The surface that this antibody Fv covered on the cytosolic 40S ribosomal protein Rps20, from Sordariales, was made of two helices, a loop and part of a strand. One helix offered mostly charged side chains, while the other exposed isoleucines beside a lysine and a glutamine.

The target sequence was: MSGYNKEKEFGEAPKVHKIRITLSSRKVQALEKVCSELLERAKSKDLKAKGPVRLPTKTLKIMTRKTPCGEGSKTWDLYEMRIHKRLIDLTAPTEVVKQIIINIEAGVEVEVTIAA

The starting design was: VH: EVQLQESGPSLVKPSQTLSLTCSVTGDSVTRFIWSWIRKFPGNKLEYMGYIFQGGDTYYHPSLKSRISITRDTSKNQHYLQLSSVTTEDTATYYCANPPNEYWGEGTLVTVSA VL: DIVLTQSPATLSVTPGDSVSLSCRASQSIDKYLHWYQQKSHESPRLLIKYATELLSGIPSRFSGSGSGTDFTLSINSVETEDFGMYFCQQNDDLPLTFGGGTKLEIK

Backbone model:
């Protein structure tokens, strides 16, 4: 009998979702490296992937007092931080995405969203 | 700069629940994946489980029935609970982030009567 | 689970010797292997990621090679501070797993 016994495969097969991974970092080089590694891992697991898509850079402005005593002229220093963002879309089971994102390097923030 | 520090009891009796805290300073506990790793007396290292940025977890299959990893974002801490311990759970426990650039100092937990 | 087998279990050498430590995976893990050093009373320290990428601040006498199932950590001219345990760790499938370790000790 050569019939397929696929109950385990079908009953155990994880549902495939459209998953959006948003990556952000203050360091553009680290962000690009993480995106490249993430896409390479997706390819090694034969996943459909789109991206990286560049999102608008967020600029944060921070004002601090120029002197620690606060009694000099009331001057402020302006510090700017740039938050670079990239977006990658995957079609994958959630468990496979966990394998892909488990070792994203420090300094890169990862947000995972399951698309409806 | 991210720093990690484990805390909790160094001695636990069999059948009790082992509870450890990892305190994170220098960044938010929600920005990284955090893991618990233990080192047995024979120099064997084991990933116990992970908590992901969104709060989902993954546990080593051999521990799945007795392990819980949680976090408290207001205290910037994450926690390990391991129930029904035996002497085979005696190990040095570390918190770390994959790919393990940041490690805690480790805490030895001895399970004995 | 992916099993990593490290050999030899213990390697006794004199400072100045060059050594190679082996790590073999039970299935292909592509390039997704990391090497750690752990000295007595310290936490593990990441030396090499992705089989070949030496971390900043790690001496250039350390190098890694291999892909698929066979990986090697090489130390060119061992120094006294290099003695300790060395672990490989696969980063391909959950759960992440470590090798059994190689103890590098002074002869």
């Amino acid at each position: 009998m050569s019939g397929y016994n696929k109950e385990k495969e079908f009953g155990e097969a994880p549902k495939v979702h459209k998953i959006r991974i948003t990556l952000s970092s203050r360091k553009v080089q680290a962000l690009e490296k993480v995106c490249s590694e993430l896409l390479e891992r997706a390819k090694s697991k034969d996943l459909k992937a789109k991206g990286p898509v560049r999102l608008p850079t967020k600029t944060l402005k921070i004002m601090t007092r120029k002197t620690p005593c606060g009694e000099g002229s009331k001057t402020w220093d302006l510090y700017e931080m740039r938050i670079h963002k990239r977006l990658i879309d995957l079609t994958a089971p959630t468990e496979v995405v966990k394998q892909i994102i488990i070792n994203i390097e420090a300094g890169v923030e990862v947000e995972v969203t399951i698309a409806a | 700069e991210v720093q990690l520090q484990e805390s909790g009891p160094s001695l636990v009796k069999p059948s009790q629940t082992l509870s450890l805290t990892c305190s994170v300073t220098g960044d938010s506990v929600t920005r990284f994946i955090w893991s618990w790793i233990r080192k047995f007396p024979g120099n064997k290292l084991e990933y116990m489980g992970y908590i992901f940025q969104g709060g989902d977890t993954y546990y080593h299959p051999s521990l799945k029935s007795r392990i819980s990893i949680t976090r408290d974002t207001s205290k910037n801490q994450h926690y390990l609970q391991l129930s029904s311990v035996t002497t085979e759970d005696t190990a040095t426990y570390y918190c770390a982030n994959p790919p393990n650039e940041y490690w805690g100092e480790g805490t030895l937990v001895t399970v004995s009567a | 689970d992916i099993v990593l087998t490290q050999s030899p279990a213990t390697l006794s050498v004199t400072p100045g010797d060059s050594v190679s430590l082996s790590c073999r995976a039970s299935q292909s893990i592509d390039k997704y292997l990391h090497w750690y050093q752990q000295k007595s009373h310290e936490s593990p320290r990441l030396l090499i990621k992705y089989a070949t990428e030496l971390l900043s601040g790690i001496p250039s006498r350390f190098s890694g090679s291999g892909s698929g199932t066979d990986f090697t950590l090489s130390i060119n001219s061992v120094e006294t501070e290099d003695f300790g345990m060395y672990f490989c760790q696969q980063n391909d499938d959950l759960p992440l797993t470590f090798g059994g370790g190689t103890k590098l000790e002074i002869k």

Residues were numbered sequentially along each chain, without an antibody numbering scheme. Every structure and outcome here came from computational prediction, and none was confirmed by experiment.

The first candidate, light-chain N91->Y, underperformed the starting design in silico. The asparagine, in CDR-L3, had rested against target N103 and hydrogen bonded to it, while also making a backbone hydrogen bond to target R41. With tyrosine, the complex could not be modelled with confidence, so the new contacts were unknown. A large, rigid ring may have been hard to fit into this polar site. The starting design remained the running best.

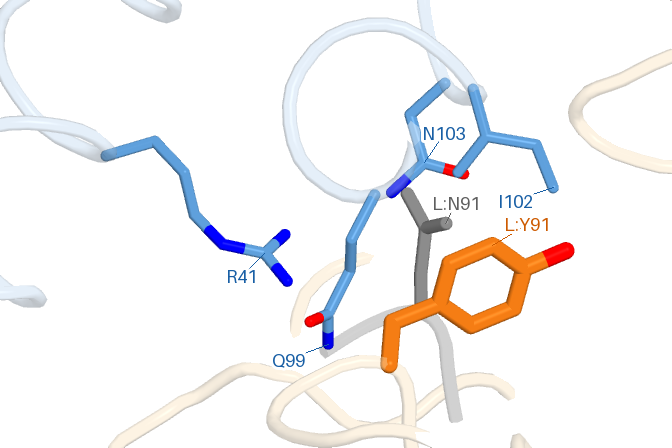
Light-chain N91->Y is shown with target R41, Q99, I102 and N103, with the old side chain in gray, the new one in orange and the target residues in blue. In every panel, a dashed line is a polar contact in that particular model; the discussion ignores those that don't recur across predictions.

Light-chain L94->T brought a large predicted loss and was discarded. This CDR-L3 leucine had lain across target K98, Q99 and I102, and the mutant had no reliable placement on the target. Threonine is shorter and more polar, so it probably covered the isoleucine and the neighboring hydrocarbon stems less well.

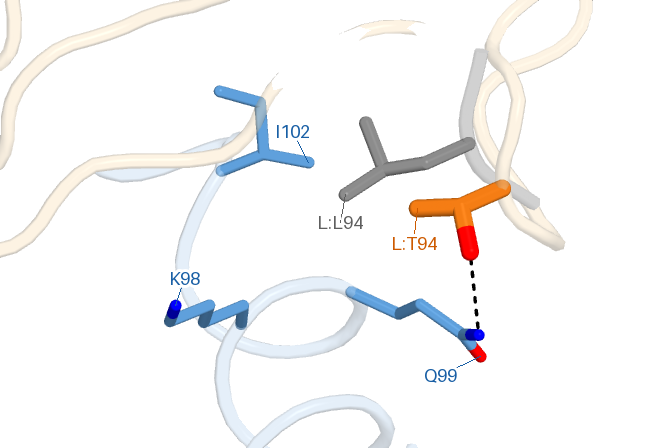
Light-chain L94->T is shown beside target K98, Q99 and I102.

With light-chain Y50->H, the modelled interaction was about the same, and the running best stood. The CDR-L2 tyrosine had leaned on target E37, which the smaller histidine only grazed. Close contact with that glutamate apparently contributed little.

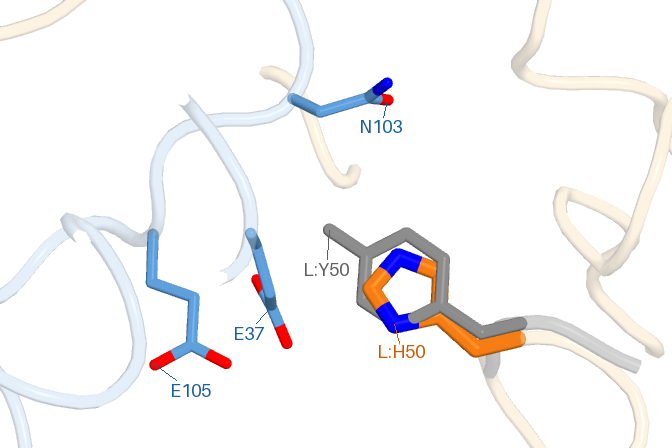
Light-chain Y50->H appears with target E37, N103 and E105.

Pairing heavy-chain F32->M with heavy-chain P99->V produced no clear predicted change. In CDR-H1, methionine sat against target A106 just as phenylalanine had. In CDR-H3, valine kept proline's contact with target N103 but lost the one with target E105, and elsewhere light-chain L94 drew away from target I102. Both replacements were nonpolar like the originals, which may explain the tolerance. Neither was carried forward.

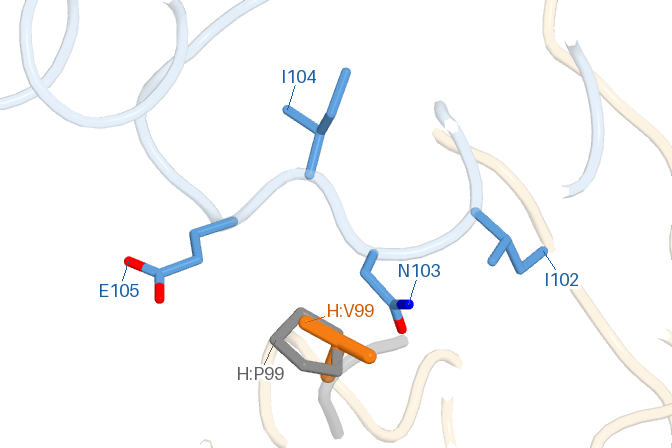
Heavy-chain P99->V is shown with target I102, N103, I104 and E105.

The modelled interaction got weaker with heavy-chain F52->M, so phenylalanine stayed. Its ring, in CDR-H2, had covered target K98, I101 and I102, whereas the methionine version gave no trustworthy structure. Since methionine is also hydrophobic, the loss suggested that this patch preferred a broad, rigid ring to a slim, flexible chain.

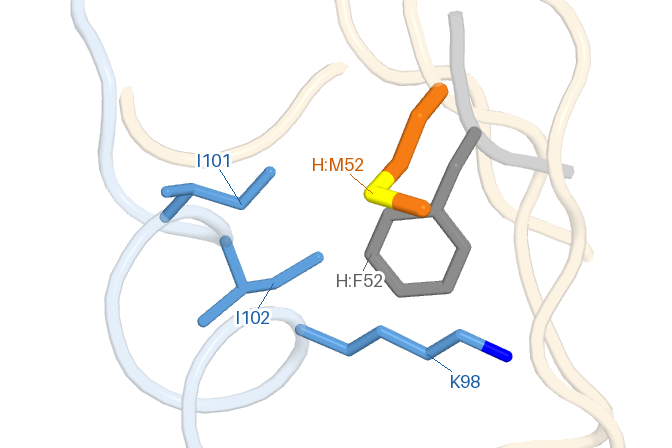
Heavy-chain F52->M is shown against target K98, I101 and I102.

A candidate carrying light-chain Y32->I and N91->K was level with the running best by the score and was not adopted. Isoleucine took over the CDR-L1 tyrosine's contact with target R41. Lysine made only a backbone hydrogen bond to target N103, in place of asparagine's links to target R41 and N103. The wider interface shifted too: heavy-chain F52 left target K98 and I102 for V112, and light-chain K31 lost its salt bridge to target E37. New contacts from heavy-chain Y50 to target K98 and from light-chain K49 to target E105 may have helped offset those losses.

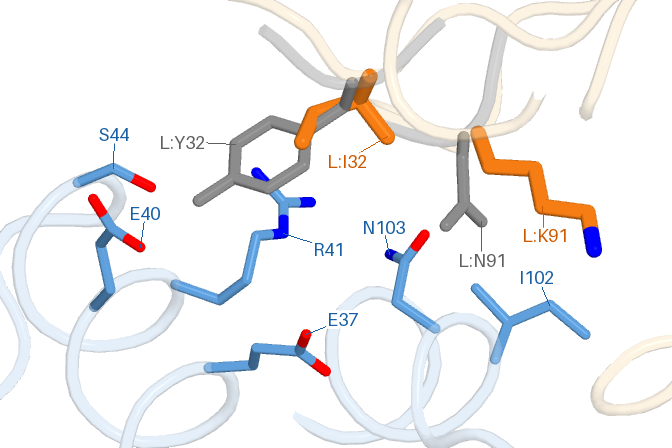
Light-chain N91->K and Y32->I appear with target E37, E40, R41, S44, I102 and N103.

Heavy-chain P99->A gave a predicted gain and became the running best. Proline had pressed against target N103 and E105, while alanine only brushed target I102, N103 and I104. The salt bridge from light-chain K31 to target E37 disappeared, as did the backbone hydrogen bond from light-chain D92 to target R41, so the contacts did not explain the gain. A smaller residue perhaps let CDR-H3 settle more comfortably, which would fit the lack of gain when the bulkier valine was tried as part of a pair.

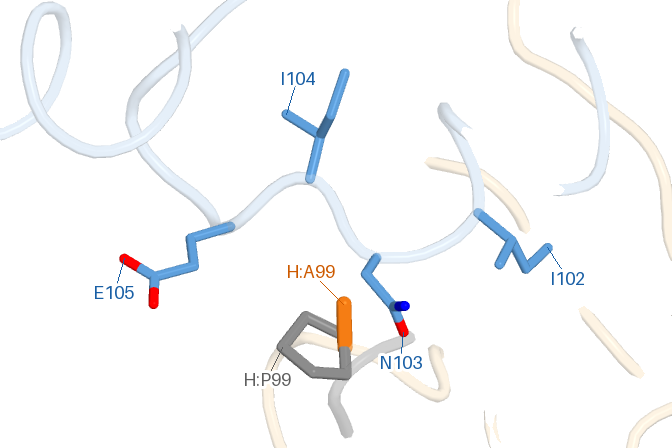
Heavy-chain P99->A is shown beside target I102, N103, I104 and E105.

Together, heavy-chain I33->T and light-chain D92->Y outperformed that design in silico, and both entered the running best. In CDR-H1, isoleucine's contact with target I102 dwindled to a light touch from threonine. In CDR-L3, tyrosine gave up aspartate's salt bridge with target K45, but kept the backbone hydrogen bond to that lysine, lay against it, and hydrogen bonded to the backbone of target S44. An exposed salt bridge can be worth less than a ring covering a lysine's hydrocarbon stem. That was a plausible source of the gain, although neither mutation was tested alone.

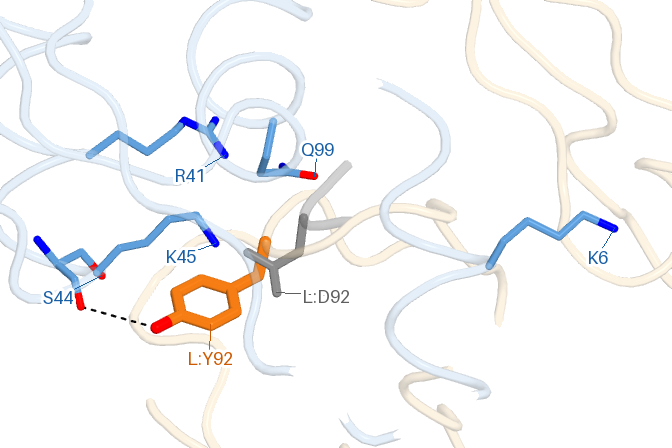
Light-chain D92->Y is shown with target K6, R41, S44, K45 and Q99.

Light-chain Y32->D with light-chain Y92->Q was far inferior by the score, and both tyrosines were retained. Light-chain Y32 had rested on target R41 and S44, and light-chain Y92 had engaged target S44 and K45. No dependable model emerged for their replacements. An aspartate near an arginine might look attractive, but any benefit from charge seemed too small to make up for removing both rings from this helix.

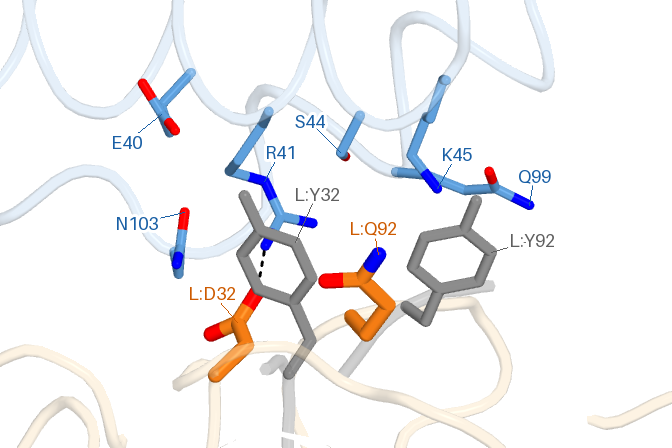
Light-chain Y92->Q and Y32->D appear with target E40, R41, S44, K45, Q99 and N103.

Heavy-chain F52->G combined with light-chain Y32->L made the modelled interaction much weaker, and the pair was dropped. The phenylalanine had covered target K98, I101 and I102, and the tyrosine target R41 and S44, but the mutant's arrangement was too uncertain to read. Glycine was the likelier cause, since even methionine had fared poorly at that position, while isoleucine had been tolerated at light-chain position 32 in another pair.

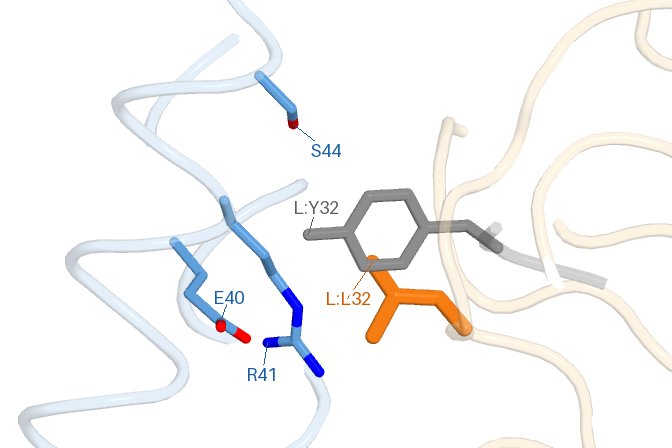
Light-chain Y32->L is shown near target E40, R41 and S44.

Heavy-chain T57->L performed about as well as the running best in silico and did not replace it. This CDR-H2 position made a backbone hydrogen bond to target K98 with either residue, as suits a contact that needs no particular side chain. Neighboring heavy-chain D56 lost a salt bridge to the same lysine, at little apparent cost.

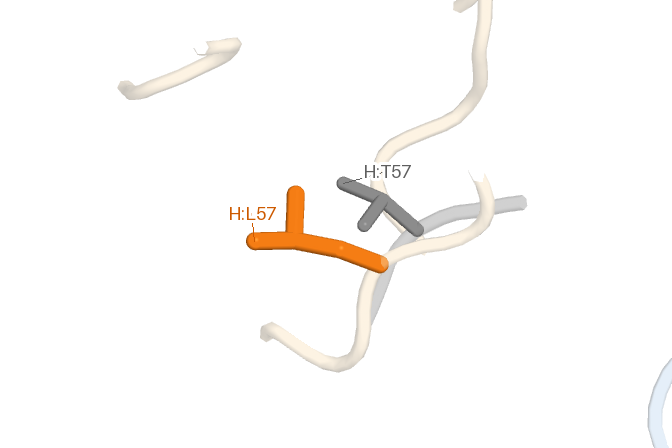
Heavy-chain T57->L is shown with no target residue close enough to be drawn.

For heavy-chain R31->K with light-chain L94->V, the predicted loss was large, and neither was kept. The CDR-H1 lysine preserved arginine's salt bridge with target E109. Valine still met target Q99 but no longer reached target K98 as leucine had. Alongside the earlier threonine result, this suggested that a short side chain branching near the backbone suited light-chain position 94 poorly, though the lysine may also have contributed.

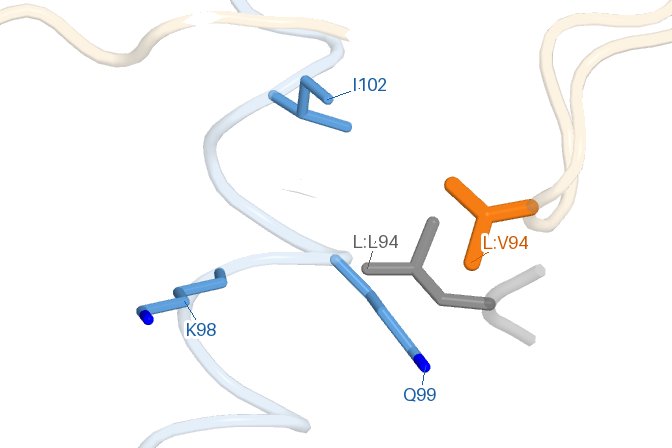
Light-chain L94->V appears beside target K98, Q99 and I102.

The modelled interaction got stronger with heavy-chain R31->N and F32->L, and this candidate became the running best. Asparagine surrendered the salt bridge with target E109 and only skimmed target V108 and E109. Leucine kept phenylalanine's contact with target A106 and added target E105. A closer fit to this target loop may have mattered more than the charge pair, but the two mutations' effects could not be separated.

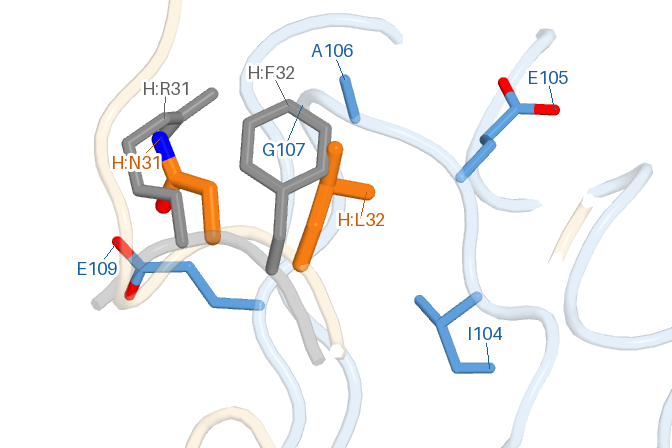
Heavy-chain F32->L and R31->N are shown with target I104, E105, A106, G107 and E109.

Heavy-chain L32->F with light-chain L94->G underperformed severely in silico and was set aside. The heavy-chain leucine had contacted target E105 and A106, and the light-chain leucine target K98, Q99 and I102. The prediction left the mutant's position unresolved. Glycine removed a side chain that had already seemed sensitive to shortening, making it the main suspect, although restoring phenylalanine could have added to the loss.

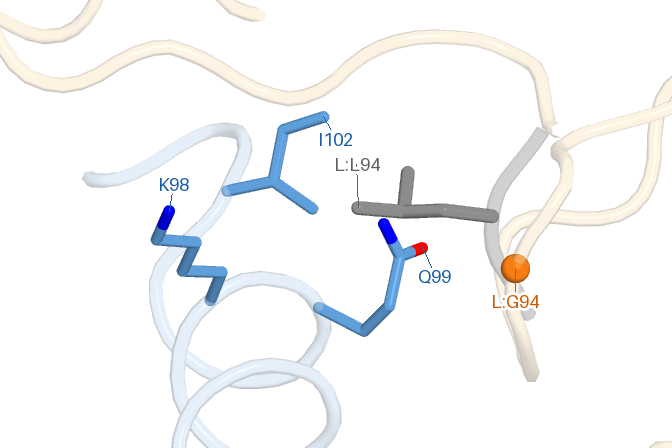
Light-chain L94->G is shown with target K98, Q99 and I102.

Heavy-chain L32->F with light-chain N91->S was inferior by the score, leaving the running best unchanged. Phenylalanine met target A106 but lacked leucine's contact with target E105. Serine kept the backbone hydrogen bond to target R41 and the hydrogen bond to target N103, but lost asparagine's additional bond to that arginine. Light-chain D30 also lost its hydrogen bond to target S44. Either mutation could have been responsible, but the milder loss with the same heavy-chain change supported the suspicion about glycine in the previous candidate.

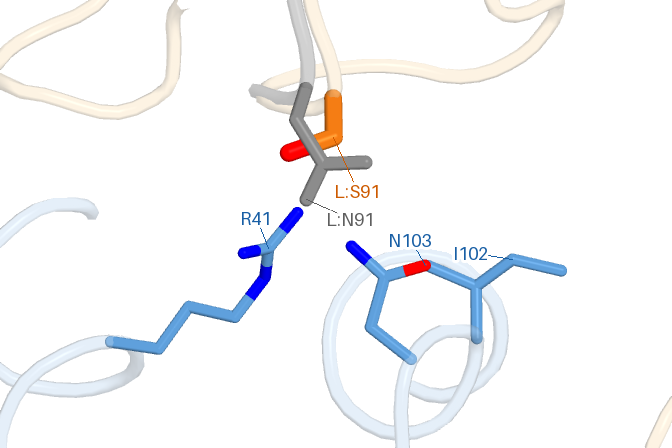
Light-chain N91->S appears with target R41, I102 and N103.

The best design overall carried heavy-chain R31->N, F32->L, I33->T and P99->A, together with light-chain D92->Y. It was far superior to the starting design by the score, and its interface was predicted with moderate confidence.

Its sequence was: VH: EVQLQESGPSLVKPSQTLSLTCSVTGDSVTNLTWSWIRKFPGNKLEYMGYIFQGGDTYYHPSLKSRISITRDTSKNQHYLQLSSVTTEDTATYYCANPANEYWGEGTLVTVSA VL: DIVLTQSPATLSVTPGDSVSLSCRASQSIDKYLHWYQQKSHESPRLLIKYATELLSGIPSRFSGSGSGTDFTLSINSVETEDFGMYFCQQNYDLPLTFGGGTKLEIK

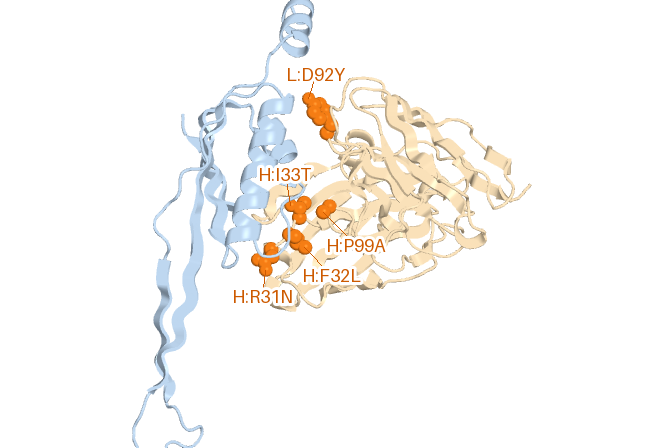
The whole final complex is shown with the target in pale blue, the binder in pale orange and the side chains that differ from the start as orange spheres.

On this target, the predictions favored substantial hydrophobic cover over the helix bearing K98, Q99, I101 and I102. That meant phenylalanine at heavy-chain position 52 and leucine at light-chain position 94, with heavy-chain Y50 and P98 also meeting target I102. Along the charged helix, they favored tyrosines at light-chain positions 32 and 92, and an asparagine at light-chain position 91 linking target R41 and N103. Salt bridges remained from light-chain K31 to target E40 and from light-chain D93 to target K45. Near the target loop, the preferred residues were a small alanine at heavy-chain position 99 and leucine at heavy-chain position 32, the latter introduced together with heavy-chain N31.

The predictions argued against shortening light-chain L94, removing the ring of heavy-chain F52, placing a bulky ring at light-chain position 91, or exchanging light-chain Y32 and Y92 together for smaller polar residues. They did not require every salt bridge to be preserved, since each predicted gain came with the loss of one.